# Side-chain swaps in a nanobody against threonine dehydratase

The target is threonine dehydratase from Bacillaceae.

Target sequence: MEFSLSSFDGALPVEVTIDEENGRYMIRKSDRSGEYFNSPNELIQWVKAHFHEEDFCHPDEFRGMLDKLTDYELNGAYF

Starting nanobody, numbered sequentially along the chain: EVQLVESGGGVVQPGGSLRLSCAASGFTFSSYDMHWVRQAPGKGPEWVSSILGEGDFWFYADSVKGRFTISRDNSKNTLYLQMNSLRPEDTALYYCARTPLDYVGDSRNLEVYDYSSQGTLVTVSS

Here is the predicted structure of the unmutated complex.
């Protein structure tokens, strides 16, 4: 699953990637820096700790992403 | 015919700076993601940094964030690593590496690199 969110502090969208098939869990930030994670849960916790609704141009898109990440976290708990 | 040749290693004091270069030939440099890897004496290789695409995005290991800067000059087919605030634990053989064009997984997985340079020694000691 992938998300692209426009933020106020950069020209580039923030991109969130959870790709279980290829073992790729990463965030590309608006300043072009990125974060790698070892699991979807690490990525989700990082998002909750570092991103805030007010950072994004469209807060409803951010809330929608959090809802989908929360559903993924609950459904992925069987590993 | 793919070649990666690095330079810029040496001996520096703690707190010092070095700039590593990796000259690429035999392939379309701008099309490939590029990486720096280091191997300290008696230890396994450690991923240091990656720069993706034509220099669009960059990633760092937590141990080097804020001190190291990866960059590339696609017109010169050269990858760079600027190392500042060097510490004794940064002492290692540093080499550059390339991932294949079709790779879509986690580039921190060192097994996925199809070509690597021989390495340049960086020694940080007082």
């Amino acid at each position: 699953m992938e998300f692209s969110l426009s933020s106020f502090d950069g020209a580039l969208p923030v991109e969130v990637t959870i790709d279980e098939e290829n073992g790729r869990y990463m965030i590309r930030k608006s300043d072009r820096s990125g974060e790698y994670f070892n699991s979807p849960n690490e990525l989700i916790q990082w998002v909750k700790a570092h991103f805030h609704e007010e950072d994004f141009c469209h807060p409803d898109e951010f809330r929608g992403m959090l809802d989908k990440l929360t559903d993924y976290e609950l459904n992925g708990a069987y590993f | 015919e793919v070649q990666l040749v690095e330079s810029g290693g040496g001996v520096v004091q703690p707190g010092g700076s070095l700039r590593l270069s990796c000259a690429a030939s035999g392939f379309t440099f701008s099309s490939y993601d590029m990486h720096w890897v280091r191997q300290a004496p008696g230890k396994g290789p450690e991923w240091v940094s990656s720069i993706l695409g034509e220099g669009d995005f960059w990633f760092y290991a937590d141990s080097v964030k804020g001190r190291f800067t990866i960059s590339r000059d696609n017109s010169k087919n050269t990858l760079y690593l600027q190392m500042n605030s060097l510490r004794p634990e940064d002492t290692a053989l540093y080499y550059c590496a390339r991932t294949p064009l079709d790779y879509v997984g986690d580039s921190r997985n060192l097994e996925v690199y199809d070509y690597s340079s021989q390495g340049t020694l960086v020694t940080v000691s007082s």

All structures and binding outcomes described here are computed predictions, not measurements.

## Contacts around target Tyr36 and Arg28

The D106L swap is predicted to impair binding relative to the starting design. Binder Asp106 only grazes target Asn22, Gly23, Tyr36 and Phe37, and the mutant cannot be placed reliably on the target. Leucine replaces a carboxylate with a hydrophobic group of similar size, but such light contacts do not explain the loss.

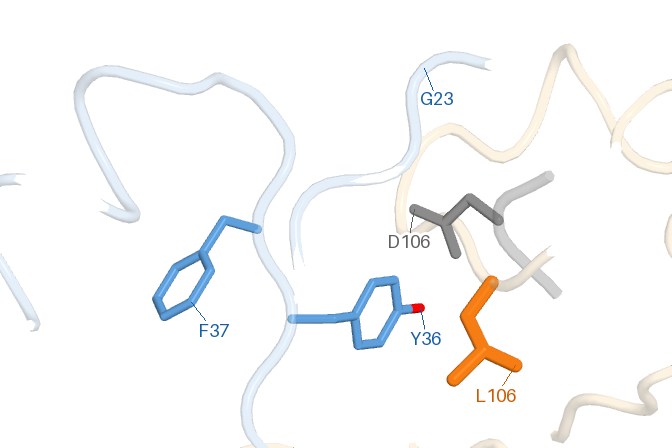
D106L beside target Gly23, Tyr36 and Phe37, with the old side chain in gray, the new one in orange and target residues in blue. Only one of the repeated predictions is pictured each time, with dashes for its possible hydrogen bonds; the text goes by what most predictions agree on, which may be fewer bonds.

With F59V, predicted binding is weaker. Binder Phe59 lies against Gly34, Glu35 and Tyr36 in a target strand, whereas the valine mutant has no dependable pose. Glycine leaves the strand's backbone open to a flat ring, and the short, branched valine probably cannot cover that surface.

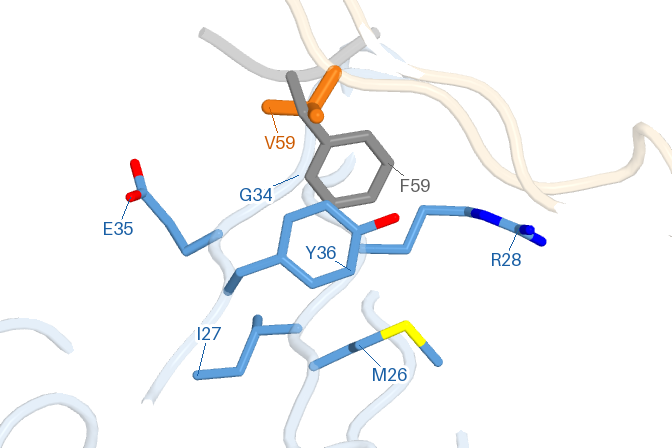
F59V with target Met26, Arg28, Gly34, Glu35 and Tyr36.

F59L also weakens predicted binding. Leucine is hydrophobic and reaches farther than valine, yet no convincing complex forms. This suggests that the target surface from Gly34 to Tyr36 calls for the breadth of an aromatic ring as well as its nonpolar character.

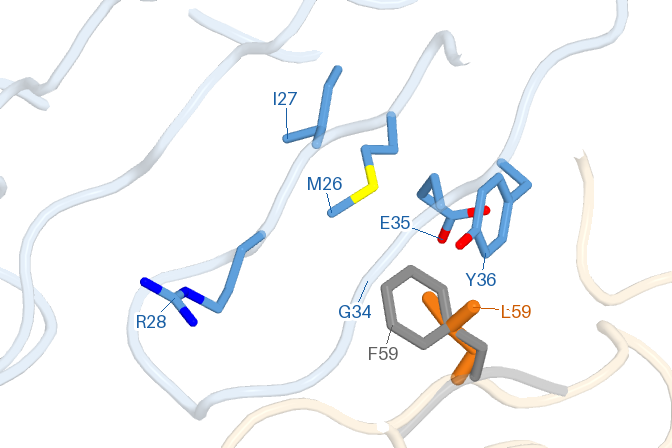
F59L beside the target segments Met26 to Arg28 and Gly34 to Tyr36.

Predicted binding is weaker for the D106H mutant. A mostly neutral ring replaces the aspartate that skirts target Gly23 and Phe37, and the binder's placement becomes uncertain. Since histidine is polar, polarity alone seems insufficient at this position.

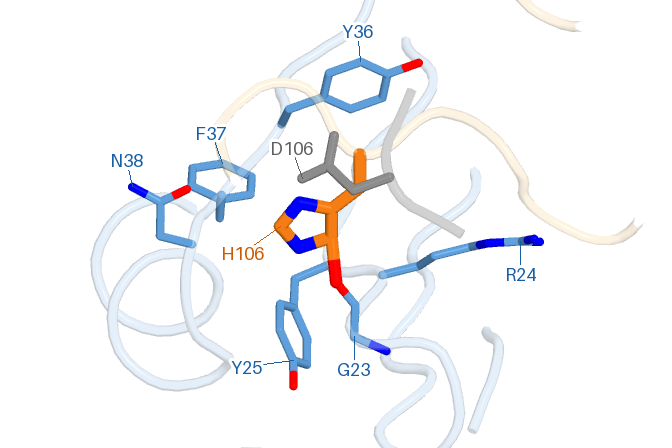
D106H near target Gly23, Arg24, Tyr36, Phe37 and Asn38.

The L52W swap is predicted to impair binding. Binder Leu52 sits just within reach of target Arg28 and Tyr36. A larger indole could either fill that gap or crowd it, but the modelled complex is too uncertain to show what it does.

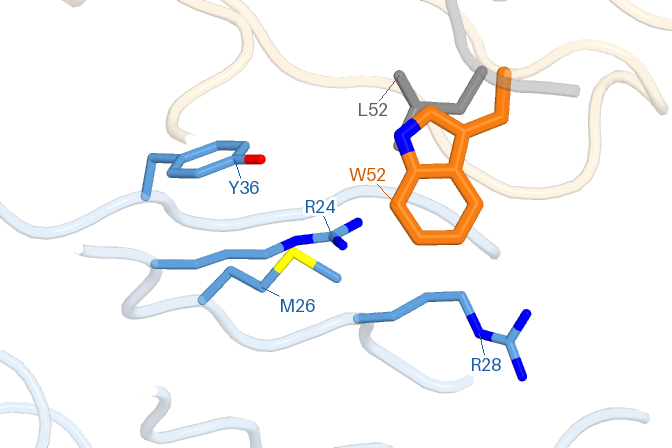
L52W facing target Arg24, Met26, Arg28 and Tyr36.

F57N gives weaker predicted binding. Binder Phe57 rests against target Leu12, Arg28 and Arg32, where a ring can meet both the leucine and the long arginine side chains. The small, polar asparagine presumably gives up that packing, although the mutant yields no trustworthy pose to inspect.

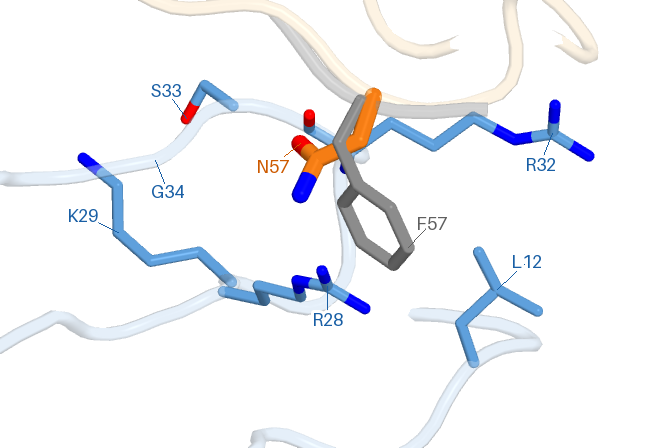
F57N, overlaid on the earlier design's pose, with target Leu12, Arg28 and Arg32.

Together, G55Q, V104I and D106T are predicted to impair binding. Beforehand, binder Gly55 brushes target Arg32 and binder Asp106 makes only glancing contacts, while binder Val104 leans on target Asn22 and hydrogen-bonds through its backbone to target Arg24. The mutant's contacts are unresolved, and the loss cannot be assigned to any one swap.

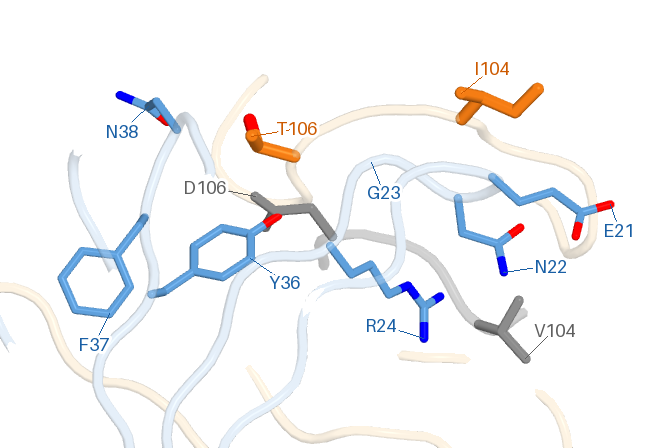
D106T and V104I among target Asn22, Arg24, Tyr36 and Phe37.

For F57E, predicted binding is weaker. Glutamate might seem a good match for target Arg28 and Arg32, but no reliable complex emerges. As with asparagine, the likely cost is the ring's packing against those arginines and target Leu12, which a complementary charge apparently does not repay.

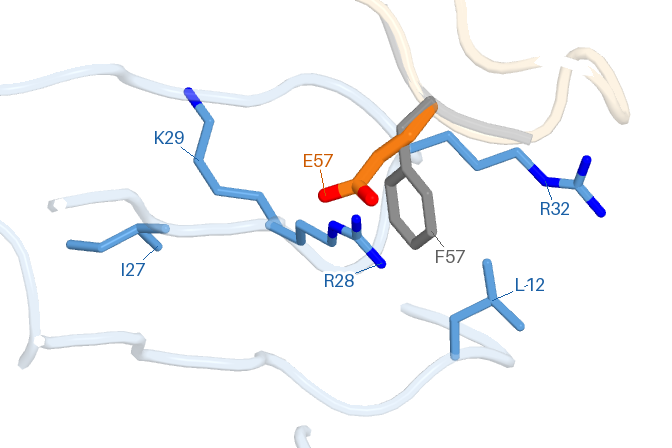
F57E, superimposed on the earlier design's pose, beside target Leu12, Arg28 and Arg32.

D106Y weakens predicted binding, so the starting design remains the running best. Tyrosine adds considerable bulk where aspartate only skims target Tyr36 and its neighbors, and the mutant has no well-defined pose. Alongside the leucine and histidine results, this points to a preference for aspartate's compact shape or charge.

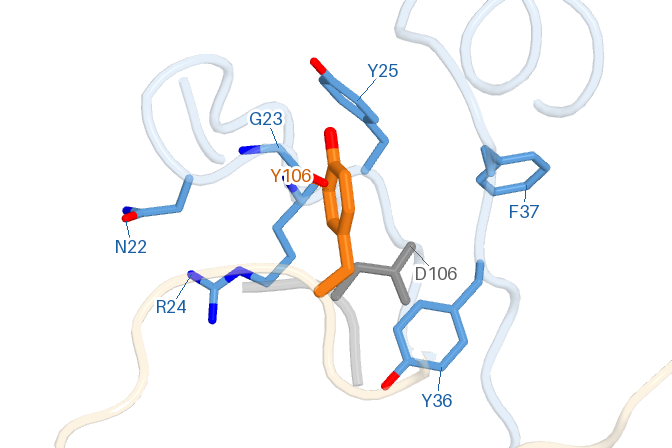
D106Y, placed on the earlier design's pose, near target Asn22, Gly23, Tyr36 and Phe37.

## The target strands at Arg28 and Arg32

With G55E, predicted binding is far stronger, and this mutant becomes the running best. Binder Gly55 scarcely reaches target Arg32, whereas Glu55 forms a salt bridge with target Arg28. The gain plausibly comes from bringing a negative charge to this basic patch while, unlike F57E, keeping the binder's aromatic ring in place.

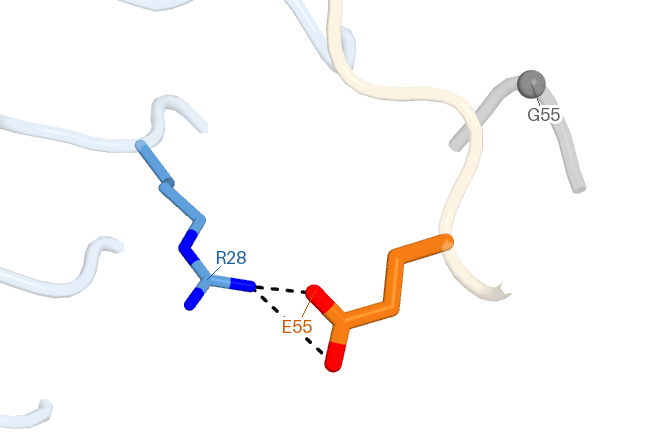
G55E and target Arg28, with the old binder overlaid on the new pose.

Adding W58R is predicted to improve binding, and the swap is carried forward. Binder Trp58 packs against target Arg32 and Ser33. Arginine gives up that packing but keeps the backbone-to-backbone hydrogen bonds with target Arg32 and Gly34. Nearby, binder Glu55 moves its salt bridge from target Arg28 to Arg32, and binder Glu54 pairs with Arg28. The benefit may therefore be indirect, arising from the rearranged charge pairs.

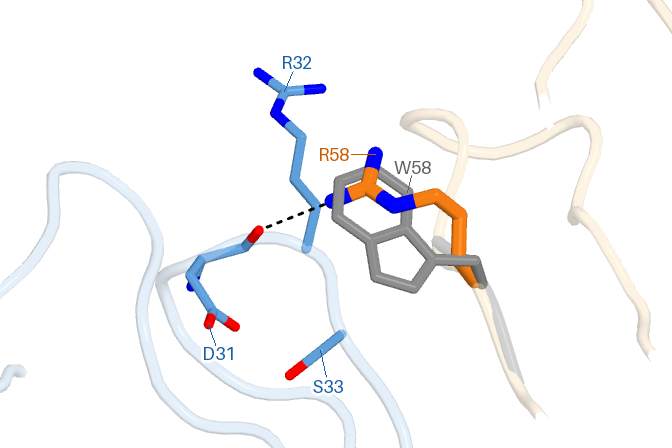
W58R alongside target Asp31, Arg32 and Ser33.

## Contacts near target Arg24 and along the Arg32 to Phe37 strand

The combination of D56Q, V104N and S107P strengthens predicted binding, and all three swaps enter the running best. Binder residue 56 only grazes target Arg32, both before and after. Binder Asn104 keeps valine's contact with target Asn22 and its backbone hydrogen bond to target Arg24, while binder Pro107 packs against target Tyr36 in place of serine's hydrogen bond.

The backbones of binder Tyr103 and Gly105 now also bond to target Arg24, although binder Glu54 loses its salt bridge. Proline restricts backbone motion and may hold the loop in a suitable shape, but no mutant isolates its contribution.

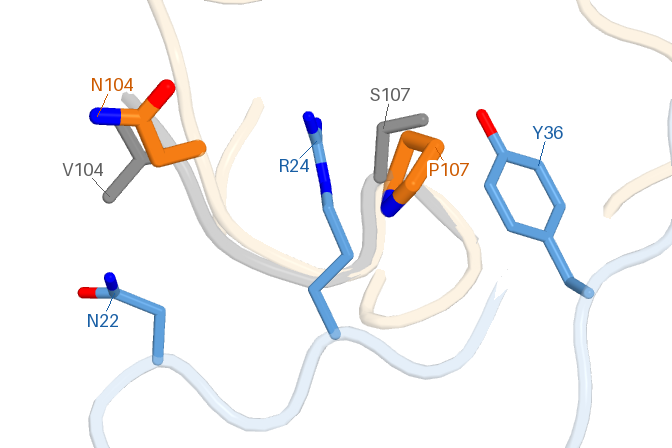
V104N and S107P with target Asn22, Arg24 and Tyr36.

Against this running best, F59S makes predicted binding far weaker. The small hydroxyl side chain replaces the ring covering target Gly34, Glu35 and Tyr36, and the binder can no longer be placed with confidence. Like the valine and leucine mutants, this one suggests that Phe59 is a packing anchor.

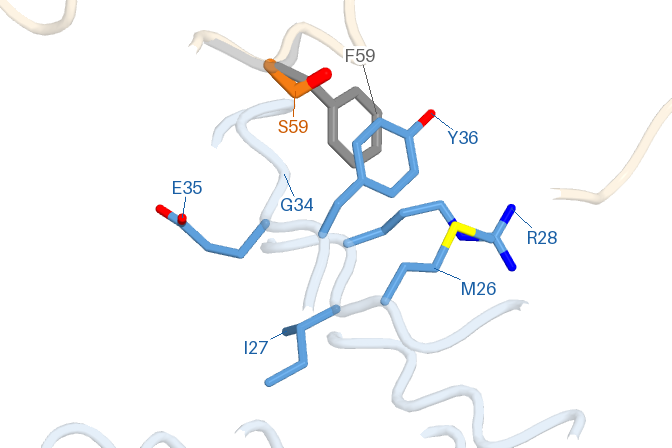
F59S, overlaid on the earlier design's pose, facing target Gly34, Glu35 and Tyr36.

N104W is predicted to impair binding severely. Tryptophan retains the backbone hydrogen bond to target Arg24 but loses asparagine's packing against target Asn22, and binder Tyr103 and Gly105 both let go of Arg24. The bulky indole probably disturbs a loop that accommodates the smaller valine or asparagine.

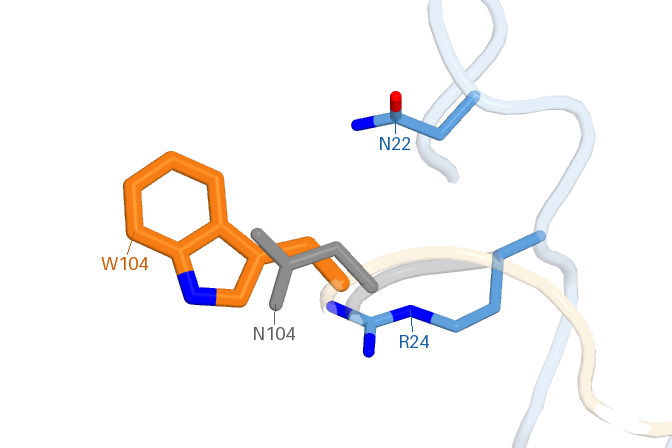
N104W next to target Asn22 and Arg24.

When D106Y is made in the current running best, predicted binding is far weaker. Aspartate lightly touches target Asn22, Gly23 and Phe37, whereas tyrosine lies against target Tyr36 and hydrogen-bonds to target Asn38. However, binder Arg108 loses its packing against Tyr36, and binder Tyr103 and Gly105 lose their bonds to target Arg24. The new contacts appear to displace more valuable ones.

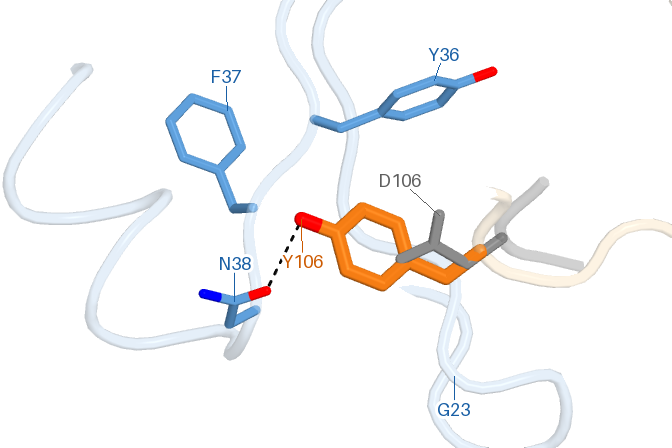
D106Y among target Gly23, Tyr36, Phe37 and Asn38.

The E55Y mutant shows weaker predicted binding. In the running best, binder Glu55 makes a backbone hydrogen bond to target Arg32, which tyrosine keeps while adding contact with target Leu12. Binder Phe59 also gains packing against target Arg28, but binder Gly105 loses its bond to target Arg24. That loss, or the removal of negative charge near the arginines, may outweigh the extra packing.

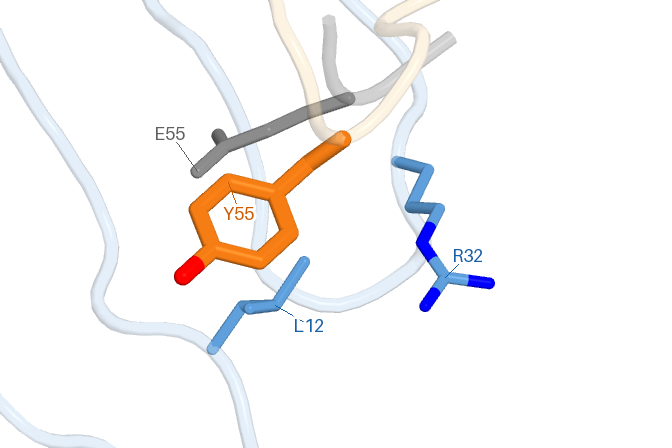
E55Y with target Leu12 and Arg32.

In this background, L52W leaves predicted binding about the same and is not carried forward. Where leucine hardly meets target Arg28 and Tyr36, tryptophan rests on target Met26 and Arg28 and hydrogen-bonds to Tyr36. The contacts do not explain why no gain follows. The same swap is unfavorable in the starting design, so its effect evidently depends on the rest of the binder.

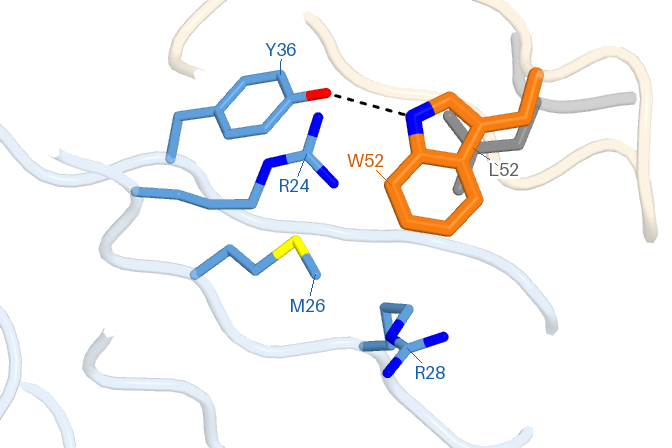
L52W beside target Arg24, Met26, Arg28 and Tyr36.

G105D is predicted to impair binding. Binder Gly105 hydrogen-bonds through its backbone to target Arg24, whereas aspartate merely brushes that arginine and target Asn22, forming no salt bridge. Binder Tyr103 also loses its bond to Arg24, although binder Glu55 gains contact with target Leu12. Glycine may permit a backbone conformation that aspartate adopts less easily.

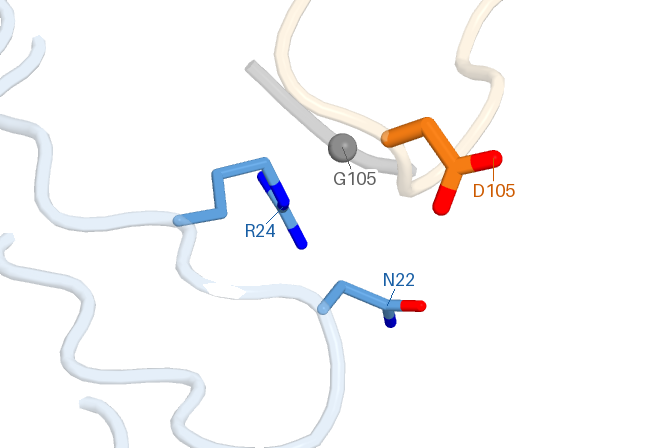
G105D near target Asn22 and Arg24.

With R108D, predicted binding is far weaker. Binder Arg108 lies along target Tyr36 and hydrogen-bonds to target Asn38 and the backbone of target Phe37. Aspartate packs against and hydrogen-bonds to Tyr36 but loses the other partners. The pose shifts, and binder Tyr103 and Gly105 release target Arg24. A short acid probably cannot replace arginine's reach and hydrogen-bond donors.

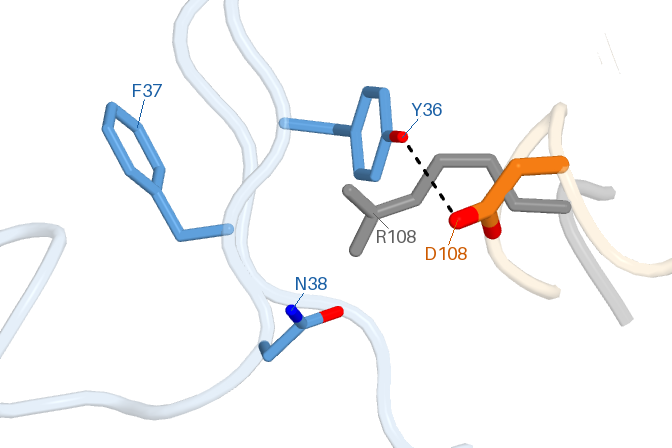
R108D alongside target Tyr36, Phe37 and Asn38.

## The interface as a whole

The best design in the series carries G55E, D56Q, W58R, V104N and S107P, and its predicted binding is far stronger than that of the starting nanobody.

Final sequence: EVQLVESGGGVVQPGGSLRLSCAASGFTFSSYDMHWVRQAPGKGPEWVSSILGEEQFRFYADSVKGRFTISRDNSKNTLYLQMNSLRPEDTALYYCARTPLDYNGDPRNLEVYDYSSQGTLVTVSS

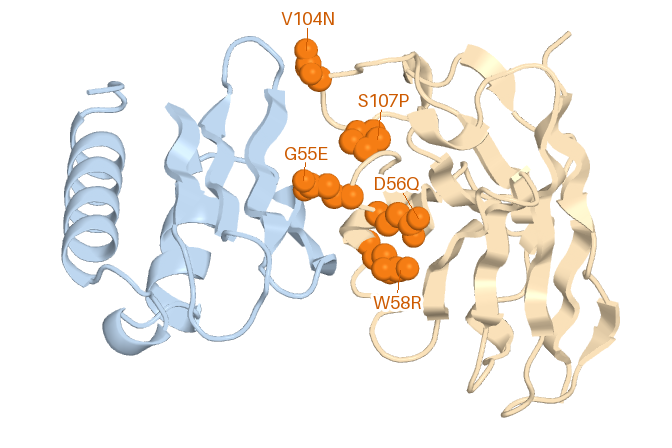
The final complex, with the target in pale blue, the binder in pale orange and side chains that differ from the start as orange spheres.

The predictions favor a binder that pairs its backbone with a target strand and flanks that pairing with aromatic rings. Binder Arg58 supplies the backbone bonds, Phe57 covers target Leu12, Arg28 and Arg32, and Phe59 covers target Gly34 to Tyr36. Glutamate is preferred at binder position 55, near the two arginines. Binder Trp47 against target Tyr36 and binder Lys65 paired with target Glu35 are present in both the starting and final designs, although neither is varied.

In the binder loop from 103 to 108, the predictions favor side chains that leave the backbone free to engage target Arg24: a compact residue at 104, glycine at 105 and aspartate at 106. Arginine is preferred at 108, where it reaches target Tyr36, Phe37 and Asn38. Binder Gln56, Asn104 and Pro107 are supported as an improvement only as a group.

The swaps to avoid are smaller or polar replacements for either phenylalanine, bulky rings at 104 or 106, tyrosine at 55, and aspartate at 105 or 108. Extra side-chain contacts do not improve predicted binding in any mutant that also loses backbone bonds to target Arg24.